# Editing a minibinder against YgfZ

The target is the tRNA-modifying protein YgfZ-like beta-barrel domain-containing protein from Enterobacterales.

Target sequence: MVARAKFRGANKRALWTLSGTASRVPEAGEDTELKMGDNWRRTGTVLAAVQLDDGSLMVQVVMNNDMEPDSVFRVRDDAGSLSIKPLPYSLEED

Starting binder: NSKKFDENLMKFVLKAREVAKKLGLSPIDAAIIATHYLLASKGKERRRVMKKGVKLFGKKALDELFKILKKEAKKDPEFKKYFKNV

Structure prediction before any mutation:
């Protein structure tokens, strides 16, 4: 919640992979929320989602590039929860 | 603001999914590749994304996907305010 993104220019958003539980597979364009103590705050937008064979949800979202690795998310108003997972490939180094 | 940025990104991504379907490619993978390309802050990062796209789709299909997407991006001056590398 620091104003760090305001110092980096227009592309301070990043693509994140989240996984966990949800009551449904969200559609592209739906909001995601970040857990803030006992409350939830809109933080990002779903790009794509798929339900895996084990019933868990994997979601690609766009949100600020400064998220804490142990942050908890959800599809807006959903009872489930999602956590950050590593990308299937690295874009940072070769 | 971030909502407007996301809205413009989503328009492009939804087009990427649509084009991917027409080309017989995974719409989800195409959305991921397109998004990483748009959000990359440096040319080196964009080149890495394109390499990954080649591994996923092959060079011919990836080039055709982006050819169509670049044509669509030119039609929307609002998109250009947020994404200058397309």
């Amino acid at each position: 919640m620091v104003a760090r993104a305001k110092f980096r220019g227009a592309n301070k958003r990043a693509l994140w992979t989240l996984s966990g539980t949800a009551s449904r597979v969200p559609e592209a364009g739906e909001d995601t929320e970040l857990k803030m103590g006992d409350n939830w705050r809109r933080t990002g937008t779903v790009l794509a989602a798929v339900q895996l064979d084990d019933g868990s949800l994997m979601v690609q979202v766009v949100m600020n590039n400064d998220m804490e690795p142990d942050s908890v998310f959800r599809v807006r108003d959903d009872a489930g929860s999602l956590s950050i997972k590593p990308l299937p490939y690295s874009l940072e180094e070769d | 603001n971030s909502k407007k940025f996301d809205e413009n990104l989503m328009k492009f991504v939804l087009k990427a999914r649509e084009v991917a379907k027409k080309l017989g490619l995974s719409p989800i993978d195409a959305a991921i590749i397109a998004t990483h390309y748009l959000l990359a802050s440096k040319g080196k990062e964009r080149r890495r994304v394109m390499k990954k796209g080649v591994k996923l789709f092959g060079k011919k299909a990836l080039d055709e996907l982006f050819k169509i997407l670049k044509k669509e991006a030119k039609k929307d001056p609002e998109f250009k305010k947020y994404f200058k590398n397309v």

The structures here are computed, so every effect on binding is a prediction, not a measurement.

## The target's Leu47 and Leu15

Is the mutant with leucine in place of the binder's Met10 worse at binding than the starting design? No, it's predicted to be better, and becomes the parent for the next edit. Methionine, on helix 1, rests against the target's Ala28, Thr45 and Leu47. Leucine keeps only the two nonpolar partners, which may suit its compact shape. The binder's Ile32 also picks up the target's Leu15 and Tyr89.

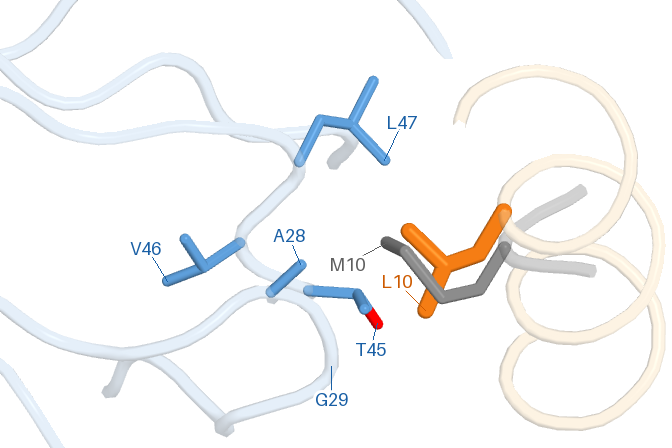
Leucine (orange) replaces Met10 (gray) near the target's Ala28, Thr45 and Leu47 (blue). Dashes in these pictures mark polar contacts in a single prediction; the text goes by what most predictions agree on, which may be fewer bonds.

Does glutamate in place of the binder's His36 improve on the parent? No, predicted binding is on a par, and histidine stays. This helix 2 position loses the target's Leu91 but still touches its Leu15, suggesting that the ring is dispensable.

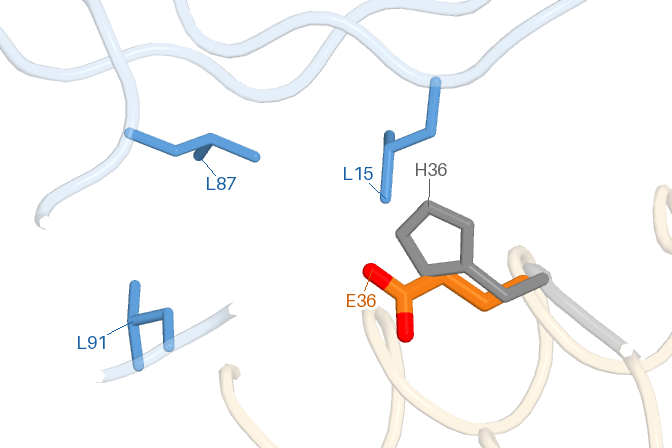
Glutamate replaces His36 near the target's Leu15 and Leu91.

Any binding penalty from isoleucine in place of the binder's Ala31? None; the prediction is a large bonus, and the edit is kept. Alanine, on helix 2, has no lasting contact, whereas isoleucine reaches the target's Leu47. The added hydrophobic packing apparently outweighs a lost hydrogen bond from the binder's Arg17 to that leucine's backbone.

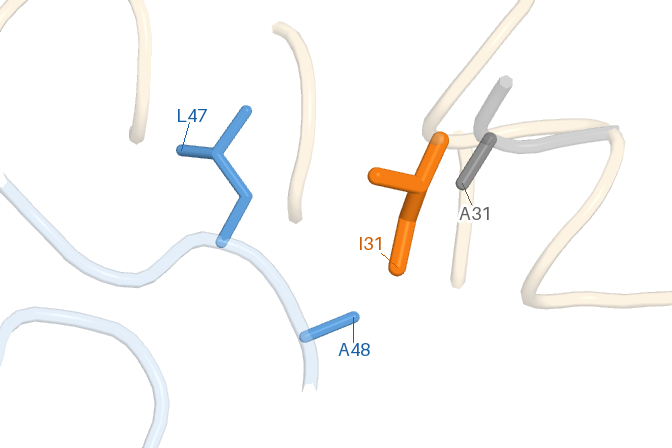
Isoleucine replaces Ala31 beside the target's Leu47 and Ala48.

## Around the target's Arg13 and Arg42

Should we expect a boost from glutamate, serine, tyrosine and methionine in place of the binder's Phe5, Asp6, Leu39 and Val49, respectively? No, expect a steep decline, with no reliable modeled pose. In the parent, Phe5 and Leu39 lean on the target's Arg13, and Asp6 forms salt bridges with its Arg13 and Arg42. The edits disturb all three together, so blame can't be assigned.

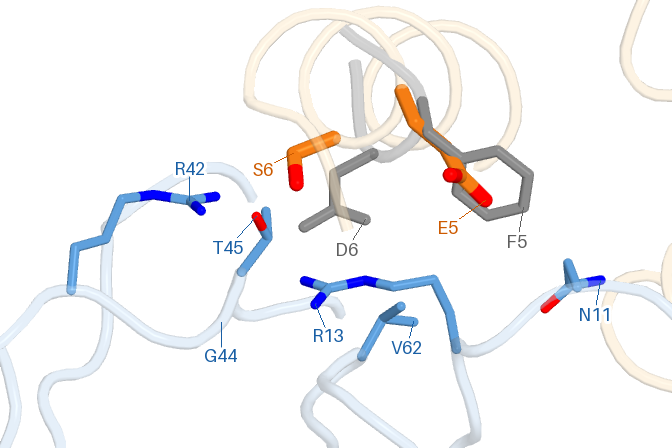
Glutamate and serine replace Phe5 and Asp6 near the target's Arg13 and Arg42, overlaid on the parent's pose.

Is the mutant with leucine in place of the binder's Asn8 a weaker binder than the parent? Yes, it's predicted to be worse. Neither side chain at this helix 1 position holds on to the target, so the contacts offer no explanation.

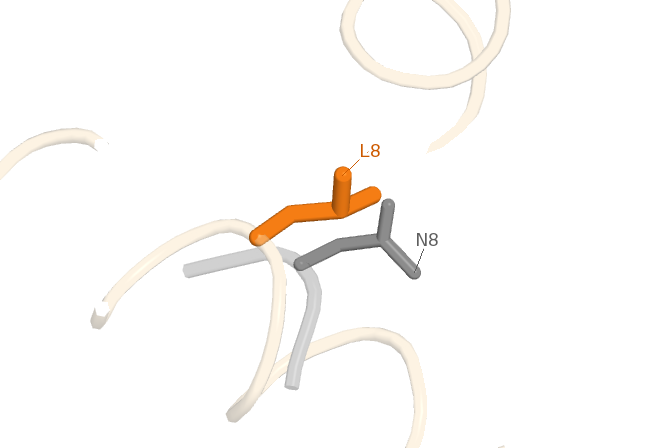
Leucine replaces Asn8, with no target residue close enough to show.

Does binding improve with tyrosine, isoleucine, proline and glutamate in place of the binder's Leu10, Ser41, Val49 and Lys52? No, predicted binding falls sharply, and the pose becomes uncertain. Proline could distort helix 3, and tyrosine could crowd the target's Ala28 and Leu47. Glutamate also puts negative charge where lysine met the target's Glu92 and Glu93. Any of these might contribute.

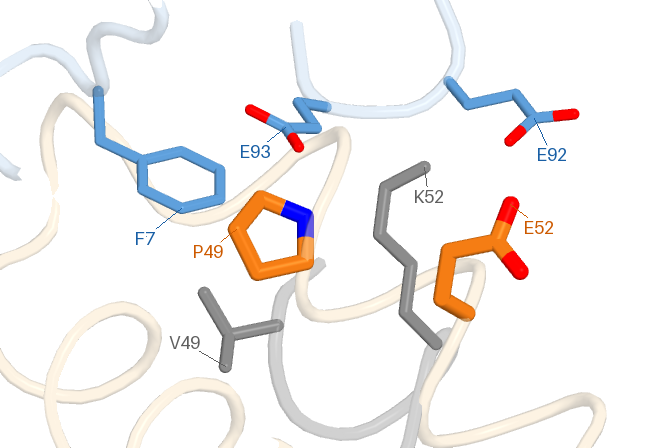
Proline and glutamate replace Val49 and Lys52, overlaid on the parent's pose with the target's Phe7, Glu92 and Glu93.

Any penalty from alanine in place of the binder's Phe5? Yes, a heavy one is predicted. The ring lies against the target's Arg13, and alanine loses that contact. Aromatic faces pair well with arginine's flat, charged tip, which a methyl group can't imitate.

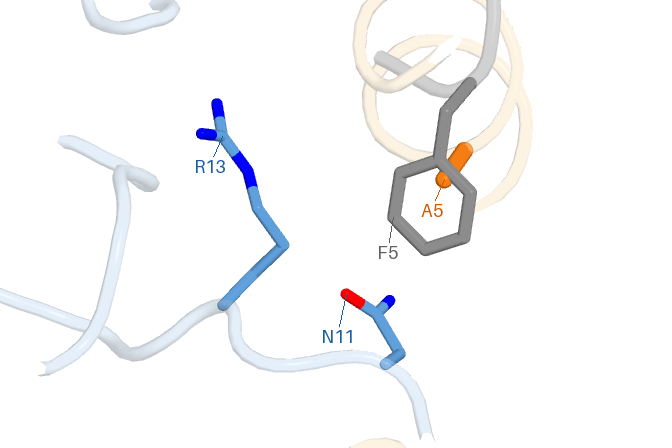
Alanine replaces Phe5 near the target's Asn11 and Arg13.

Should we expect glutamate in place of the binder's Asp6 to boost binding? No, expect a large drop. That is hard to explain locally, since both acids form salt bridges with the target's Arg13 and Arg42 and a hydrogen bond with its Thr45. The binder's Leu39 does lose a backbone hydrogen bond to the target's Asn11, so the longer side chain may nudge the fit.

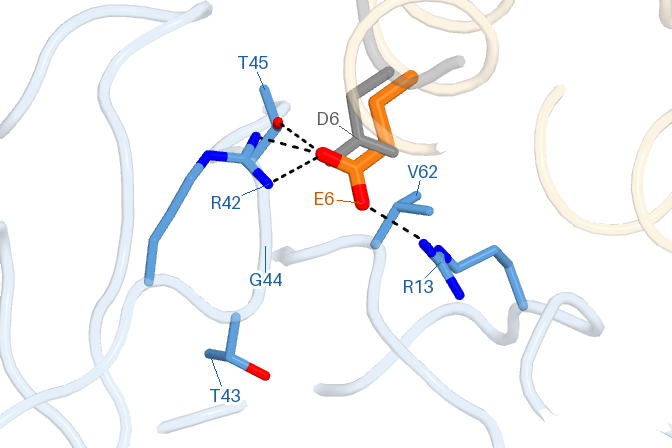
Glutamate replaces Asp6 among the target's Arg13, Arg42 and Thr45.

Is leucine in place of the binder's Phe5 worse than the parent? Yes, predicted binding is far worse. Leucine only grazes the target's Arg13. Together with the alanine mutant, this suggests that the position needs a broad ring as well as hydrophobicity.

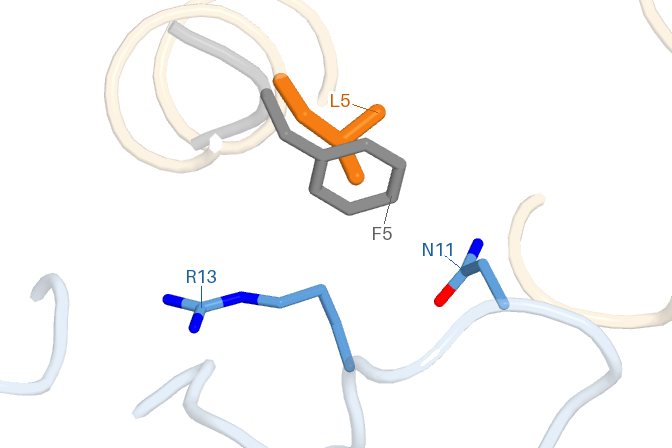
Leucine replaces Phe5 near the target's Asn11 and Arg13.

Does tyrosine in place of the binder's Lys3 improve binding? No, the prediction is much poorer, with no dependable pose. Lysine, early in helix 1, forms a salt bridge with the target's Asp31, though it also sits near the like-charged Arg42. Tyrosine gives up that bridge and adds bulk, and either could matter.

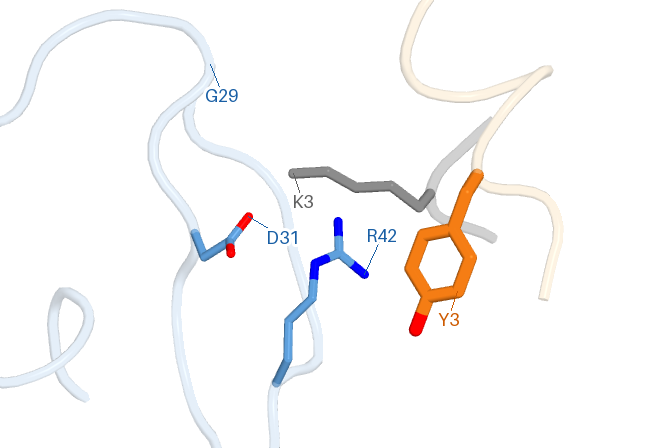
Tyrosine replaces Lys3 near the target's Asp31 and Arg42, overlaid on the parent's pose.

Any penalty from tyrosine in place of the binder's Leu39, this time alone? Yes, a severe one is predicted, again without a trustworthy pose. Leucine, on helix 2, nestles against the target's Asn11, Arg13 and Ala14, where a long ring may not fit. This edit could by itself account for the decline of the earlier mutant that included it.

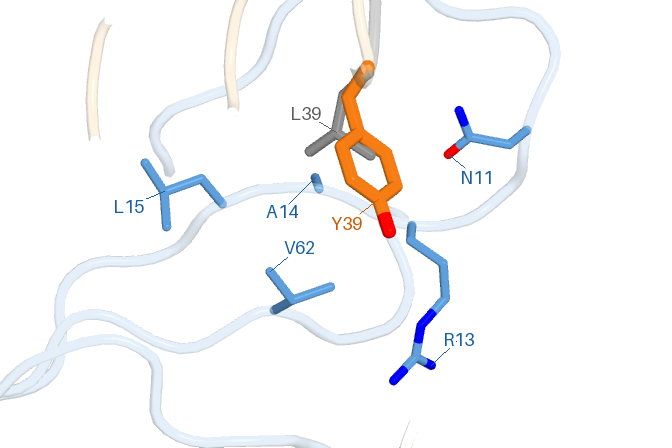
Tyrosine replaces Leu39 near the target's Asn11, Arg13 and Ala14, overlaid on the parent's pose.

## The target's terminal loops

Should we expect a boost from tyrosine in place of the binder's Lys52? No, expect a decline. Lysine, on helix 3, lies along the target's Glu92 and Glu93 and hydrogen-bonds to the Glu92 backbone. Tyrosine settles on the target's Tyr89 instead, while the binder's Glu45 ends up near the like-charged Glu92. A positive side chain seems better suited to this acidic tail.

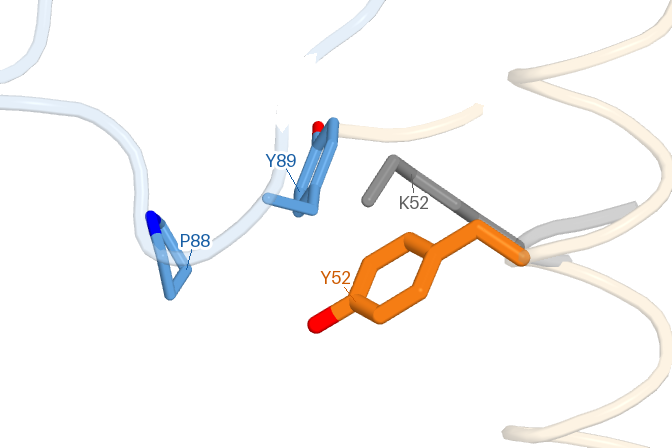
Tyrosine replaces Lys52 near the target's Pro88 and Tyr89, with the parent overlaid on the new pose.

Is binding worse with asparagine, tryptophan, phenylalanine and isoleucine in place of the binder's Lys3, Phe5, Ser41 and Val49? No, it's predicted to be better, and all four edits carry forward. The pose shifts, and Trp5 covers the target's Phe7 and Asn11 as well as Arg13. Positions 41 and 49 previously had no stable contacts. Now Phe41, in a binder loop, touches the target's Ala5 and Leu87 and makes a backbone hydrogen bond to Arg8, while Ile49 meets the target's Tyr89.

Meanwhile, Asn3 gives up lysine's salt bridge, and the binder's Asp6 lets go of the target's Arg42 and Thr45. Broader packing plausibly pays for these losses, but no single edit can be credited.

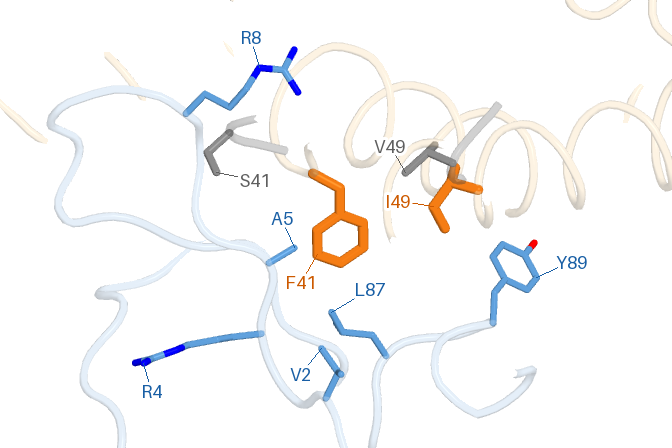
Phenylalanine and isoleucine replace Ser41 and Val49 near the target's Ala5, Arg8, Leu87 and Tyr89, with the earlier binder overlaid on the new pose.

## Helix 1 and the face around the target's Tyr89

Does methionine in place of the binder's Asn3 improve on this parent? No, predicted binding plunges, and the pose is uncertain. Asparagine merely brushes the target's Arg42, so contacts explain little. With tyrosine also faring badly here, the position may prefer polar residues.

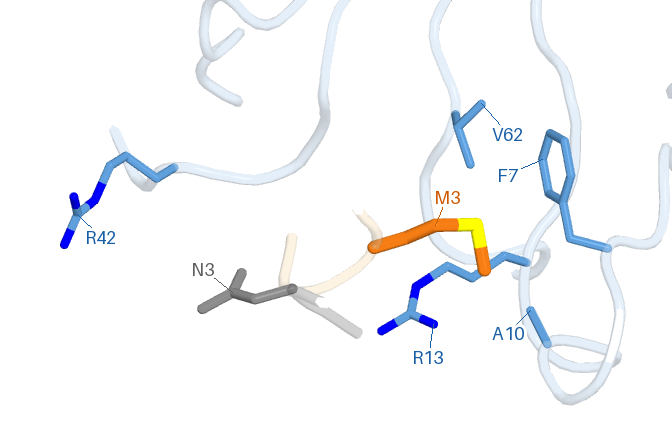
Methionine replaces Asn3 near the target's Arg13 and Arg42.

Any penalty from glutamate, isoleucine, valine and tyrosine in place of the binder's Leu10, Leu14, Ile32 and Lys44? Yes, a large predicted one, with no convincing pose. Glutamate brings charge to where Leu10 meets the target's Ala28 and Gly29. Valine shortens a side chain that spans the target's Gln60, Pro88 and Tyr89. Both are plausible causes, though neither is tested alone.

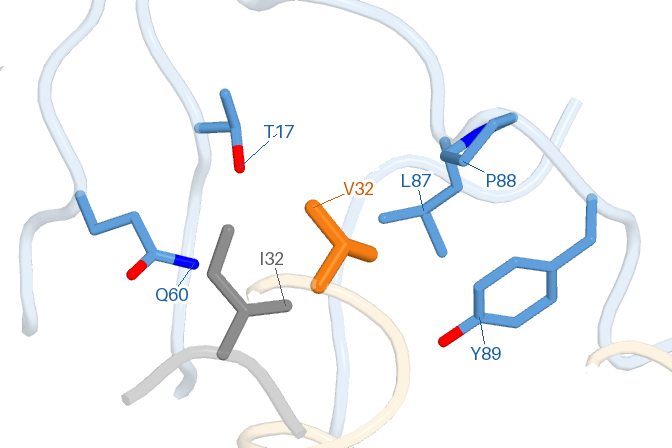
Valine replaces Ile32 near the target's Gln60, Pro88 and Tyr89.

Should we expect a boost from methionine, tryptophan, methionine and leucine in place of the binder's Leu9, Ile32, Arg46 and Ile49? No, expect far weaker binding and no settled pose. Removing Arg46 should ease repulsion from the target's Arg8. However, tryptophan may overfill position 32, and the other edits reshape side chains resting on the target's Phe7, Leu47, Val62 and Tyr89. Their effects can't be separated.

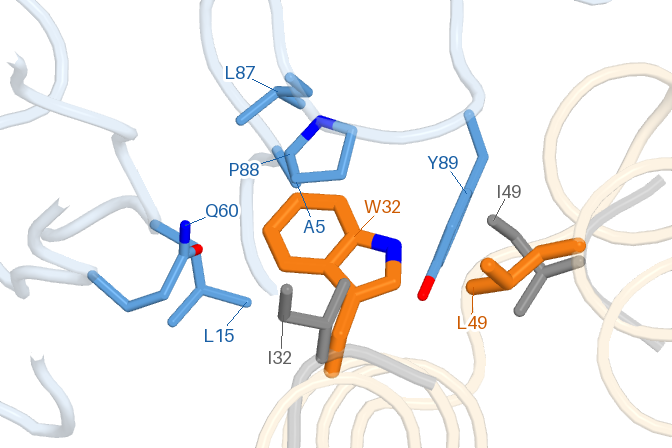
Tryptophan and leucine replace Ile32 and Ile49 near the target's Gln60 and Tyr89, overlaid on the parent's pose.

Is proline in place of the binder's Leu56 worse than the parent? Yes, far worse by prediction, with the pose left in doubt. Leucine presses against the target's Tyr89. Proline probably sacrifices that packing and, lacking a backbone NH, may disrupt helix 3.

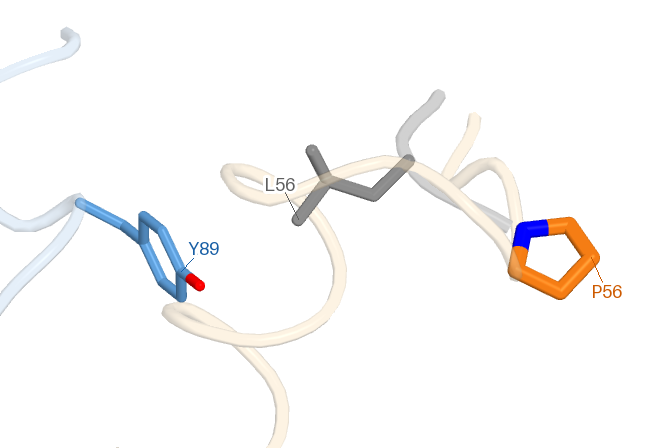
Proline replaces Leu56 beside the target's Tyr89, overlaid on the parent's pose.

## What this target wants

The best design carries Asn3, Trp5, Leu10, Ile31, Phe41 and Ile49. It is predicted to bind far better than the start, with a confidently modeled interface.

Final binder: NSNKWDENLLKFVLKAREVAKKLGLSPIDAIIIATHYLLAFKGKERRRIMKKGVKLFGKKALDELFKILKKEAKKDPEFKKYFKNV

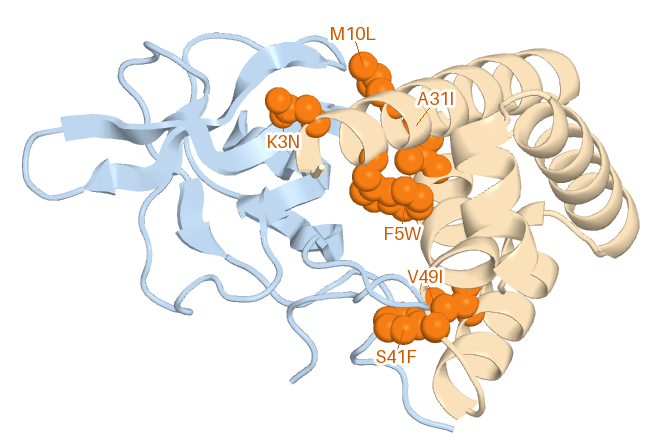
The final complex shows the target in pale blue, the binder in pale orange and the changed side chains as orange spheres.

The predictions favor an aromatic ring at binder position 5 and aspartate at 6, both against the target's Arg13. They favor branched hydrophobic side chains at 9, 10 and 31, covering the target's Ala28, Leu47, Ala48 and Val62. The binder's Leu39 and Phe41 sit along the target's N-terminal loop, with backbone hydrogen bonds to its Arg8. The binder's Ile32, Ile49, Lys52 and Leu56 gather around the target's Tyr89, although the support for Ile32, Phe41 and Ile49 comes only from combined edits.

The predictions argue against alanine or leucine at binder position 5, glutamate at 6, leucine at 8, tyrosine or methionine at 3, tyrosine at 39 or 52, and proline in helix 3.